# An antibody Fv against PTS sugar transporter subunit IIA

The binder covered a largely helical surface of PTS sugar transporter subunit IIA from Lactobacillales, where leucines and alanines surrounded a glutamate and short loops formed the rim.

Target sequence, possibly a single domain: MEILITSHGGLCTGILESYEMLAGQPVGITALPLNQTDTGEYQQRLSQIMETKHEDGLLILCDIVAGTPYNESFKGFLRYPDDIRVVSGLNLAMLLEAGLALNSVSNLEDLANLAQAAAIASVVQPDTNETEGEDTEIDF

Starting Fv: VH: EVQLVESGGGLIQPGGSLRLSCAASGLTSNWLYMSWVRQAPGKGLEWVSVLNFDGNTKYAGSVKGRFTISRDNSKNTLYLQMNSLRAEDTAVYYCARNTVLGAFAVWGQGTTVTVSS VL: DIQMTQSPSSLSASVGDRVTITCRASQSIRVLLNWYQQKPGKAPKLLIYAANILLSGVPSRFSGSGSGTDFTLTISSLQPEDFATYYCQQGMYLRGYTFGPGTKVDIK

This is the structural model for those sequences.
């Protein structure tokens, strides 16, 4: 299995750099930014990646639902529904969990669900009432 | 392949101090999260402490102020400094690596700490 | 702290039986629930994380379900190697991790 991260602009490239800081070499992970207004070149590159990599299982992590990276990746999923999975909302936690689990989970569906779970779990706001039920106080 | 090996357990009197070590080997140079988990004889699992990728720490309430988790990145070694030991600290101490989802994916074999008069 | 409970505390079963273990959190942990198997004298082994994701090499007879506060581990057809103690554990880093008390699965 392999992972493709793709985004409007350099978001995926920056996330990959941060992944390297925390997890080391991004084995099995490729980044494809959309850097131009000409979607044809991006579509050709994305299609080539999907054609060459889908057979071993390809997880595509996109920045935002309904954007060009997501929509083009979704077309690949429709063509190869057993070989490709797509998850939106790309963040660092998503990539860390999925990238380090590439050899630890048995199938692509589980890898996609894991990526989604990690992304959602990483998004929190501090809660001043979080210590309710413990003998800890926060006074302002 | 990540492997974790604990050491430094032994017999100590109440009020004593002990430092546990966990040598990590394998593919990653970075930790993400590393934890200590203990198990008293005949009892369940109890999380003790976690150290994150930036050196921030959290502790179980039962050990706060007495135990300190730390690491030496140059040696790929995690430490647990245990002070003011009590009989209830008697346990097998495991070193474990946890994921972003808080799962303990890799465990050491454990080292035994016995706190007895 | 988020308190974790498990039910039953112990059970006896025969090879081939369907076994169900439940885990309850004192407040919502979304899907951040992990399951472990532990055999005597050995370290725990992670079976399932994020409620329902099986690790590679874990037999397909194991399954997990649930979200929020109520979670279930199911063994569809118990095998001789499955006699062990099973722990659930909540994985919310900011709240500190918590294990359930364990469920011992014994031979009938």
């Amino acid at each position: 299995m392999e992972i493709l991260i793709t985004s409007h602009g350099g978001l995926c490239t920056g996330i990959l750099e941060s992944y390297e800081m925390l997890a080391g070499q991004p084995v099995g992970i490729t980044a494809l930014p959309l850097n131009q207004t000409d979607t044809g070149e991006y579509q050709q590159r994305l299609s080539q990646i999907m054609e060459t990599k889908h057979e071993d299982g390809l997880l595509i992590l996109c920045d935002i639902v309904a954007g060009t990276p997501y929509n083009e990746s979704f077309k690949g999923f429709l063509r190869y529904p057993d070989d490709i999975r797509v998850v939106s909302g790309l963040n660092l936690a998503m990539l860390l969990e999925a990238g380090l689990a590439l050899n630890s989970v048995s199938n692509l569906e589980d890898l996609a669900n894991l990526a989604q779970a990690a992304a959602i779990a990483s998004v929190v706001q501090p809660d001043t009432n979080e210590t309710e039920g413990e003998d800890t106080e926060i006074d302002f | 392949e990540v492997q974790l090996v604990e050491s430094g357990g032994g017999l100590i009197q109440p009020g004593g101090s002990l430092r546990l070590s966990c040598a990590a080997s394998g593919l990653t140079s970075n930790w993400l999260y590393m934890s200590w988990v203990r198990q008293a004889p005949g009892k369940g699992l109890e999380w003790v402490s976690v150290l994150n990728f930036d050196g921030n720490t959290k502790y179980a309430g039962s050990v706060k102020g007495r135990f300190t988790i730390s690491r030496d990145n140059s040696k790929n070694t995690l430490y647990l400094q245990m002070n003011s030991l009590r009989a209830e600290d008697t346990a097998v101490y495991y070193c474990a690596r946890n994921t972003v989802l808080g799962a303990f994916a890799v465990w050491g074999q454990g080292t035994t700490v016995t706190v007895s008069s | 702290d988020i308190q974790m409970t498990q039910s039953p505390s112990s059970l006896s079963a025969s090879v081939g039986d369907r076994v169900t273990i439940t885990c309850r959190a004192s407040q919502s942990i979304r899907v951040l629930l992990n399951w472990y198997q532990q055999k005597p004298g050995k370290a725990p082994k992670l079976l399932i994380y994020a409620a329902n994701i099986l690790l590679s090499g874990v037999p397909s007879r194991f399954s997990g379900s649930g979200s929020g506060t109520d979670f279930t581990l199911t063994i569809s057809s118990l095998q001789p190697e499955d006699f062990a103690t099973y722990y659930c554990q909540q994985g919310m880093y900011l709240r500190g991790y918590t294990f359930g008390p364990g469920t011992k699965v014994d031979i009938k």

All structures and effects described here came from computational prediction, and none was confirmed by experiment. The prefixes H: and L: mark the binder's heavy and light chains, and unprefixed residues belong to the target. Numbering is sequential along each chain rather than following an antibody scheme.

## CDR-H1 and the light-chain flank

For H:L32R/L:L54V/L:S56K, predicted affinity was essentially unchanged from the starting design, the initial running best. Arginine gave up the hydrophobic packing of H:Leu32 on Leu22, Leu96 and Leu100. In CDR-L2, valine lost faint contacts, and lysine lay against Ser106 without the backbone hydrogen bond to Ser104. The pose shifted, weakening the hold on Glu97 but bringing H:Thr28 onto Leu100 and H:Trp31 onto Leu22 and Ala23, which may have compensated.

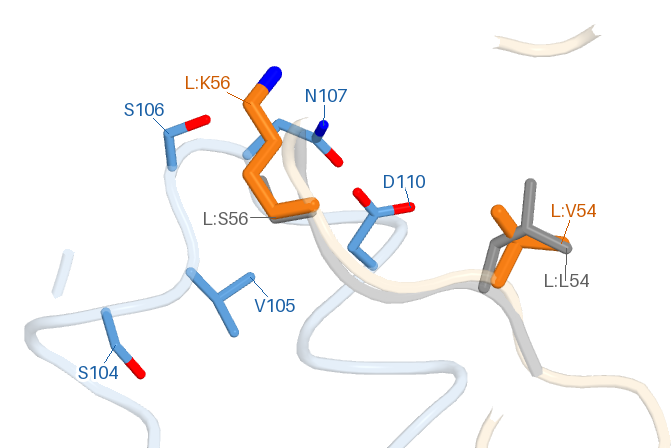
L:S56K and L:L54V near Ser104, Ser106 and Asp110, with the old binder overlaid on the new pose (old side chains gray, new ones orange, target residues blue). Here and below, any dashes link polar atoms that lie close in one sampled model; a bond that most other predictions lack is treated as absent in the text.

H:N30G/H:N52S/L:R30L was disfavored by the calculation, and no reliable pose emerged. H:Asn30 had packed on Leu22 and hydrogen-bonded to its backbone, whereas the other two residues had contributed little contact. Glycine's lack of a side chain was a plausible cause, though untested alone.

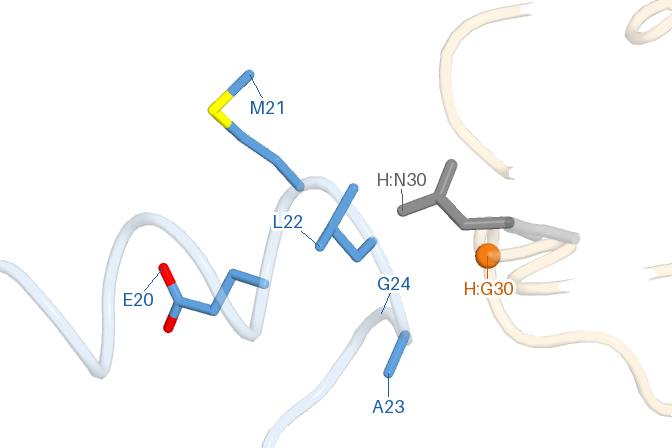
H:N30G beside Met21, Leu22 and Ala23.

L:R30Y left predicted affinity about level. In CDR-L1, arginine had only grazed Ile120, Ala121 and Val123, while tyrosine rested on Ala117 and Ile120. The ring suited this nonpolar patch but brought no clear benefit by itself.

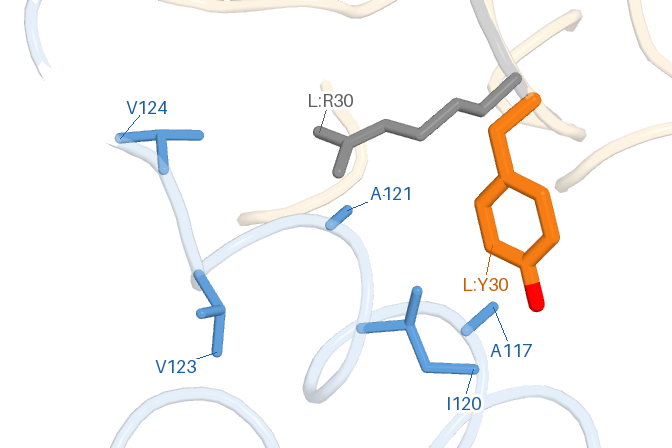
L:R30Y beside Ala117 and Ile120.

## CDR-H3 and the helices around Glu97

With H:L101A, predicted affinity was lower and the binding mode became uncertain. This CDR-H3 leucine had packed against Glu97, Leu114, Ala117 and Ala118 while its backbone hydrogen-bonded to Glu97. Alanine could in principle keep that bond, so the missing hydrophobic bulk probably explained the drop.

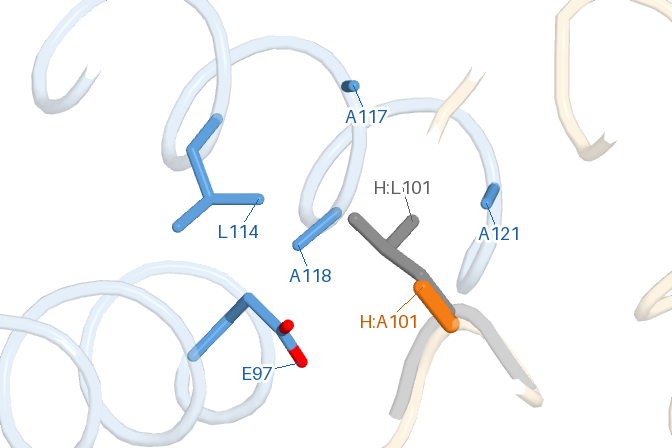
H:L101A overlaid on the earlier pose, among Glu97, Leu114, Ala117 and Ala118.

The calculation was indifferent to L:V31F. Valine had just brushed Ala117, whereas phenylalanine covered Ala117, Ile120 and Ala121. Other contacts formed with Ala23 and Ser106, but H:Thr99 and H:Leu101 lost their hydrogen bonds to Glu97, and L:Ile53 left Asp110. Gains and losses seemed to cancel.

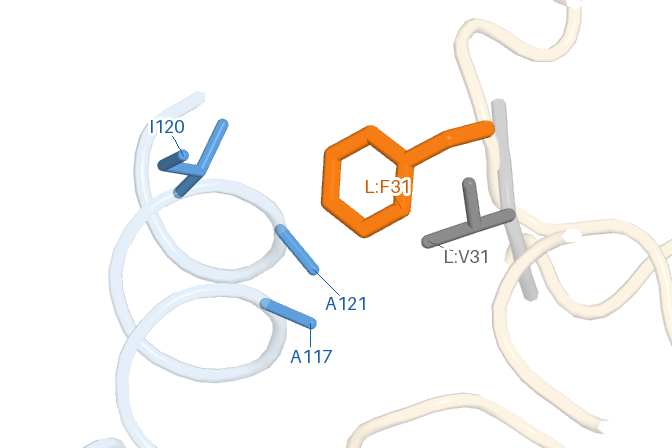
L:V31F against Ala117, Ile120 and Ala121.

H:T99Y/H:V100L/L:S56G also made little difference to predicted affinity. Tyrosine traded threonine's hydrogen bond to Glu97 for one to Ser104 and packed on Glu97 and Ala101. Leucine reached Ala93 while keeping the backbone bond to Glu97. Glycine preserved the backbone bond to Ser104 but no longer touched Val105. Nearby, L:Tyr49 gained a hydrogen bond to Glu97, while packing by H:Leu101 on Glu97 and L:Leu32 on Ala121 disappeared.

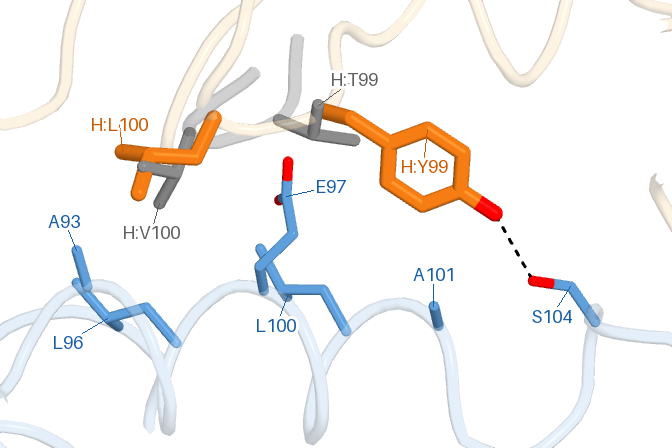
H:T99Y and H:V100L around Ala93, Glu97, Ala101 and Ser104.

## CDR-L2 and the rim of the site

Predicted affinity was much lower for L:Y49F/L:I53Y/L:S56R, which had no dependable pose. Framework residue L:Tyr49 had rested on Leu114, L:Ile53 on Asp110 and Asn113, and L:Ser56 on the Ser104 loop. Removing a hydroxyl and enlarging two side chains may have spoiled this fit, but their effects could not be separated.

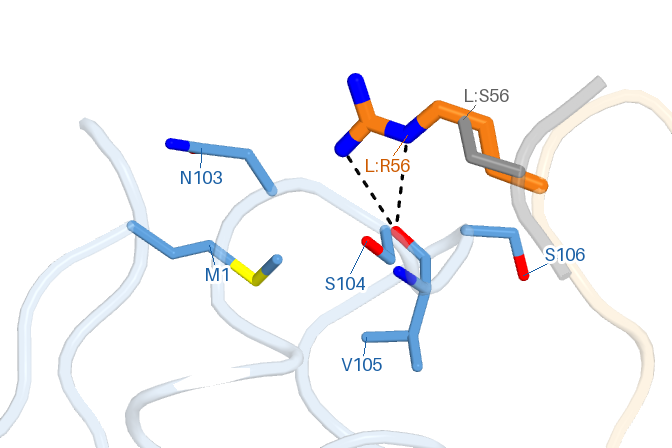
L:S56R beside Asn103, Ser104, Val105 and Ser106.

H:T28F was disfavored by the calculation and could not be placed with confidence. This CDR-H1 threonine had made no stable target contact, so lost contacts did not explain the result. A bulky ring might have crowded the interface or disturbed the loop.

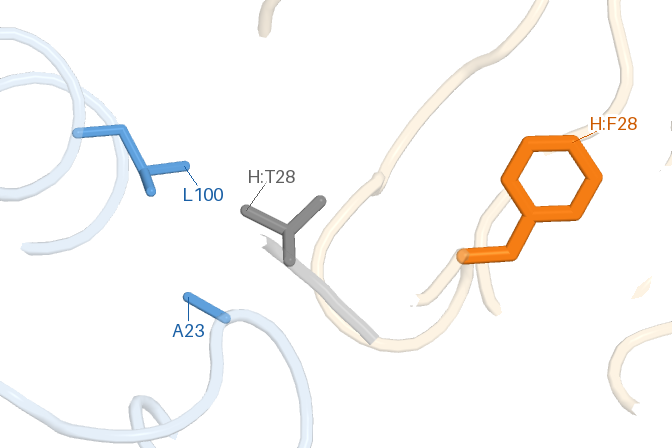
H:T28F overlaid on the earlier pose, near Ala23 and Leu100.

H:L101N/L:I53L/L:S56M gave far lower predicted affinity, without a trustworthy pose. Polar asparagine was a poor match for the nonpolar surface of Leu114, Ala117 and Ala118, consistent with the alanine result. The replacements facing Asp110 and the Ser104 loop could also have contributed.

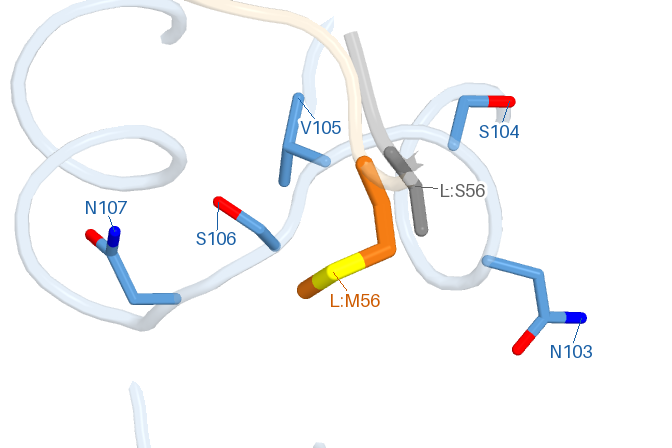
L:S56M overlaid on the earlier pose, beside Ser104, Val105 and Ser106.

H:W31F/L:R30E/L:M92S was neutral in the calculation. The original residues had made little or no target contact, and their replacements did likewise: phenylalanine skimmed Leu22, glutamate skimmed Ile120 and serine stayed clear. H:Asn30 added packing and a backbone bond with Ala23. Even a charge reversal was tolerated here, probably because it lay at the periphery.

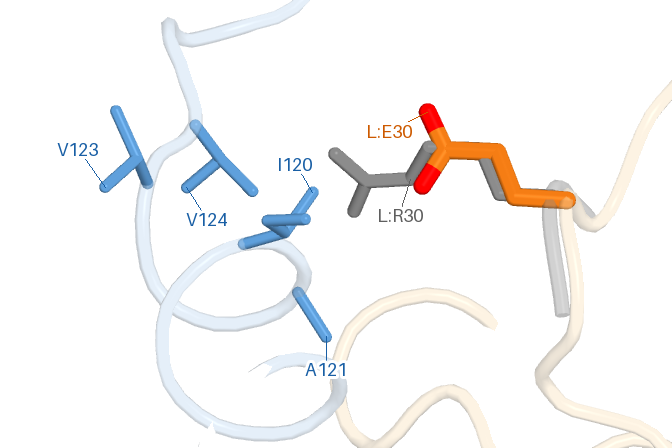
L:R30E near Ile120, Ala121 and Val123.

For H:V100R/L:I53V/L:R95S, predicted affinity was lower and the pose was unresolved. H:Val100 had bonded to Glu97 through its backbone, and a long, charged arginine may have fitted poorly there despite the nearby acid. Valine shortened the side chain facing Asp110 and Asn113, while the CDR-L3 arginine had only a fleeting contact with Glu130 to lose. No single cause was established.

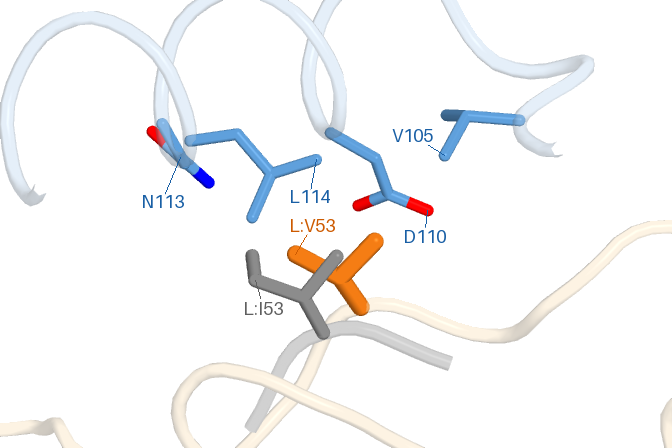
L:I53V beside Asp110, Asn113 and Leu114.

## The Ser104 loop and the CDR3 loops

H:N30K/L:R30Y/L:S56N had higher predicted affinity and became the running best, so all three substitutions were carried forward. Lysine exchanged asparagine's contacts with Leu22 for packing on Ala23 and Gly24, and tyrosine again lay on Ala117 and Ile120. L:Asn56 kept the backbone bond to Ser104, packed on Ser104 and Val105, and added hydrogen bonds to the backbones of Asn103 and Ser106. A compact amide suits exposed backbone, making it a plausible contributor. Tyrosine had been neutral alone, but the other two substitutions were never isolated.

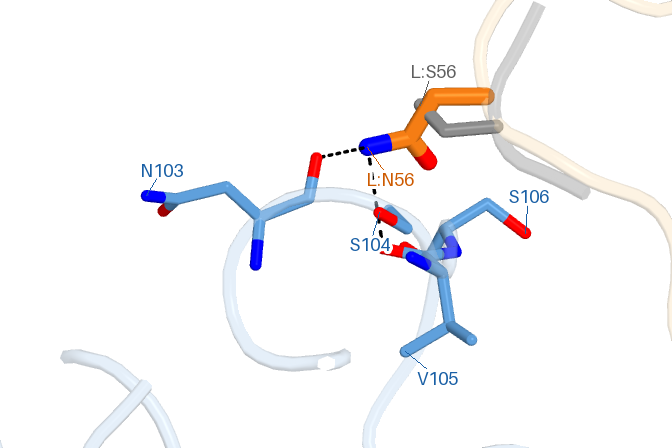
L:S56N against Asn103, Ser104, Val105 and Ser106.

Added to that design, H:A105L was favored by the calculation and entered the running best. Alanine had made no lasting target contact, and leucine only grazed Ser104, while H:Leu101 lost its packing on Leu114. These contacts did not explain the gain, and leucine may instead have supported the base of CDR-H3.

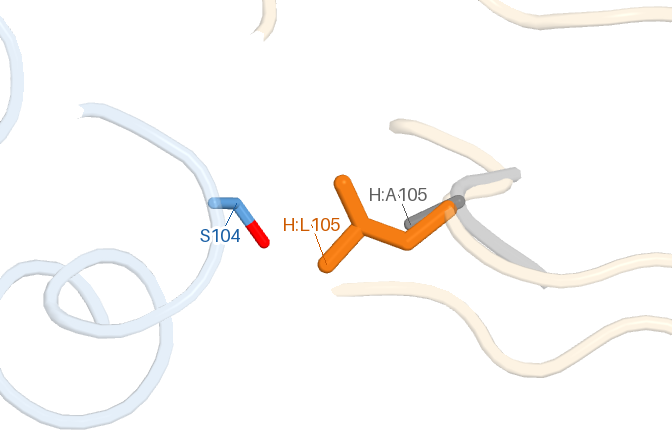
H:A105L near Ser104.

H:N98G/L:L32M/L:M92N raised predicted affinity and was retained as the new running best. Methionine packed on Ala121 as leucine had, and neither H:98 nor L:92 held a target contact before or after. H:Lys58 lost contacts with Asp139 and Phe140, and H:Lys64 lost a salt bridge to Asp139. The contacts offered no clear explanation, although altered loop shape was a possibility.

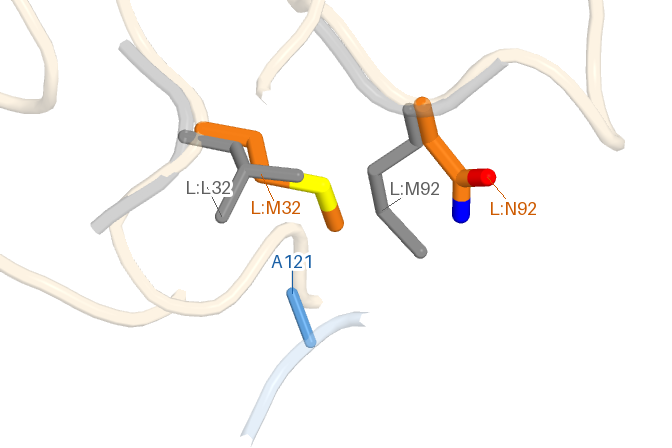
L:L32M and L:M92N, shown with Ala121.

The reversion H:L105A lowered predicted affinity, so the running best kept its leucine. Light contacts with Leu100 and Ser104 vanished, and the pose shifted. Leucine had now been preferred in two backgrounds, supporting the inference that it helped position the binder.

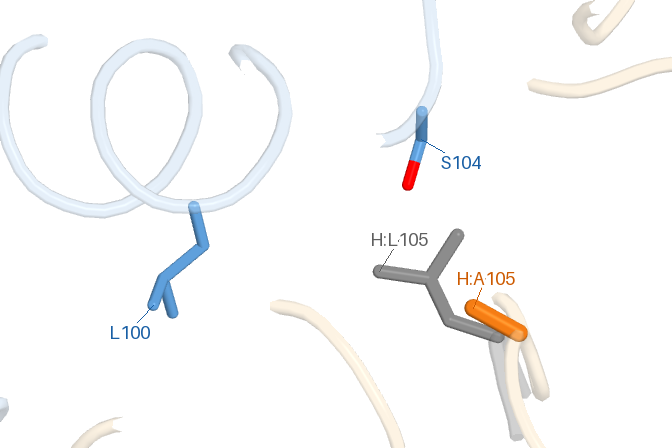
H:L105A near Leu100 and Ser104.

## What the target wants from a binder

The best design combined H:N30K/H:N98G/H:A105L with L:R30Y/L:L32M/L:S56N/L:M92N. It had a confidently modelled interface and much higher predicted affinity than the start.

Final Fv: VH: EVQLVESGGGLIQPGGSLRLSCAASGLTSKWLYMSWVRQAPGKGLEWVSVLNFDGNTKYAGSVKGRFTISRDNSKNTLYLQMNSLRAEDTAVYYCARGTVLGAFLVWGQGTTVTVSS VL: DIQMTQSPSSLSASVGDRVTITCRASQSIYVMLNWYQQKPGKAPKLLIYAANILLNGVPSRFSGSGSGTDFTLTISSLQPEDFATYYCQQGNYLRGYTFGPGTKVDIK

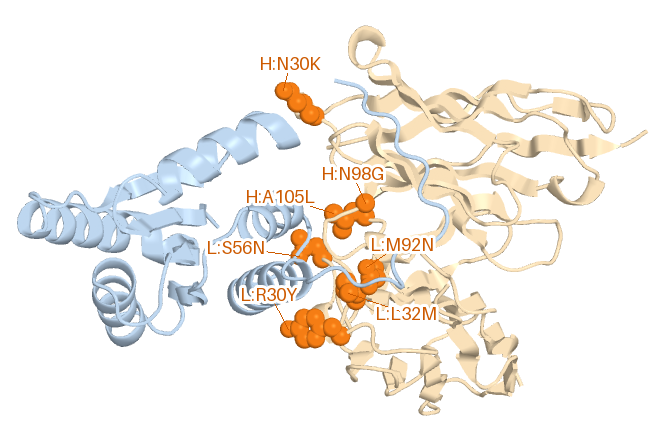
The final complex, with the target pale blue, the binder pale orange and side chains differing from the start as orange spheres.

The predictions favored a hydrophobic center surrounding hydrogen bonds to Glu97, made by H:Thr99, L:Tyr49 and the backbones of H:Val100 and H:Leu101. The clearest single-substitution evidence supported leucine at H:101, against Ala117 and Ala118, and at H:105, despite its sparse contacts.

Around that center, nonpolar surfaces met nonpolar side chains: H:Leu32 and H:Phe53 on Leu22, L:Ile53 on Leu114, L:Met32 on Ala121 and L:Leu94 on Val124. At the rim, the favored combination placed asparagine at L:56 and lysine at H:30, both hydrogen-bonding to target backbone in the final model. L:30 tolerated varied chemistry, and extra aromatic packing at L:30 or L:31 brought no predicted gain alone.

The calculations argued against alanine at H:101 or H:105 and phenylalanine at H:28. More tentatively, since these appeared only in combinations, they discouraged asparagine at H:101, glycine at H:30, arginine at H:100, arginine or methionine at L:56, and replacing L:Tyr49 or L:Ile53.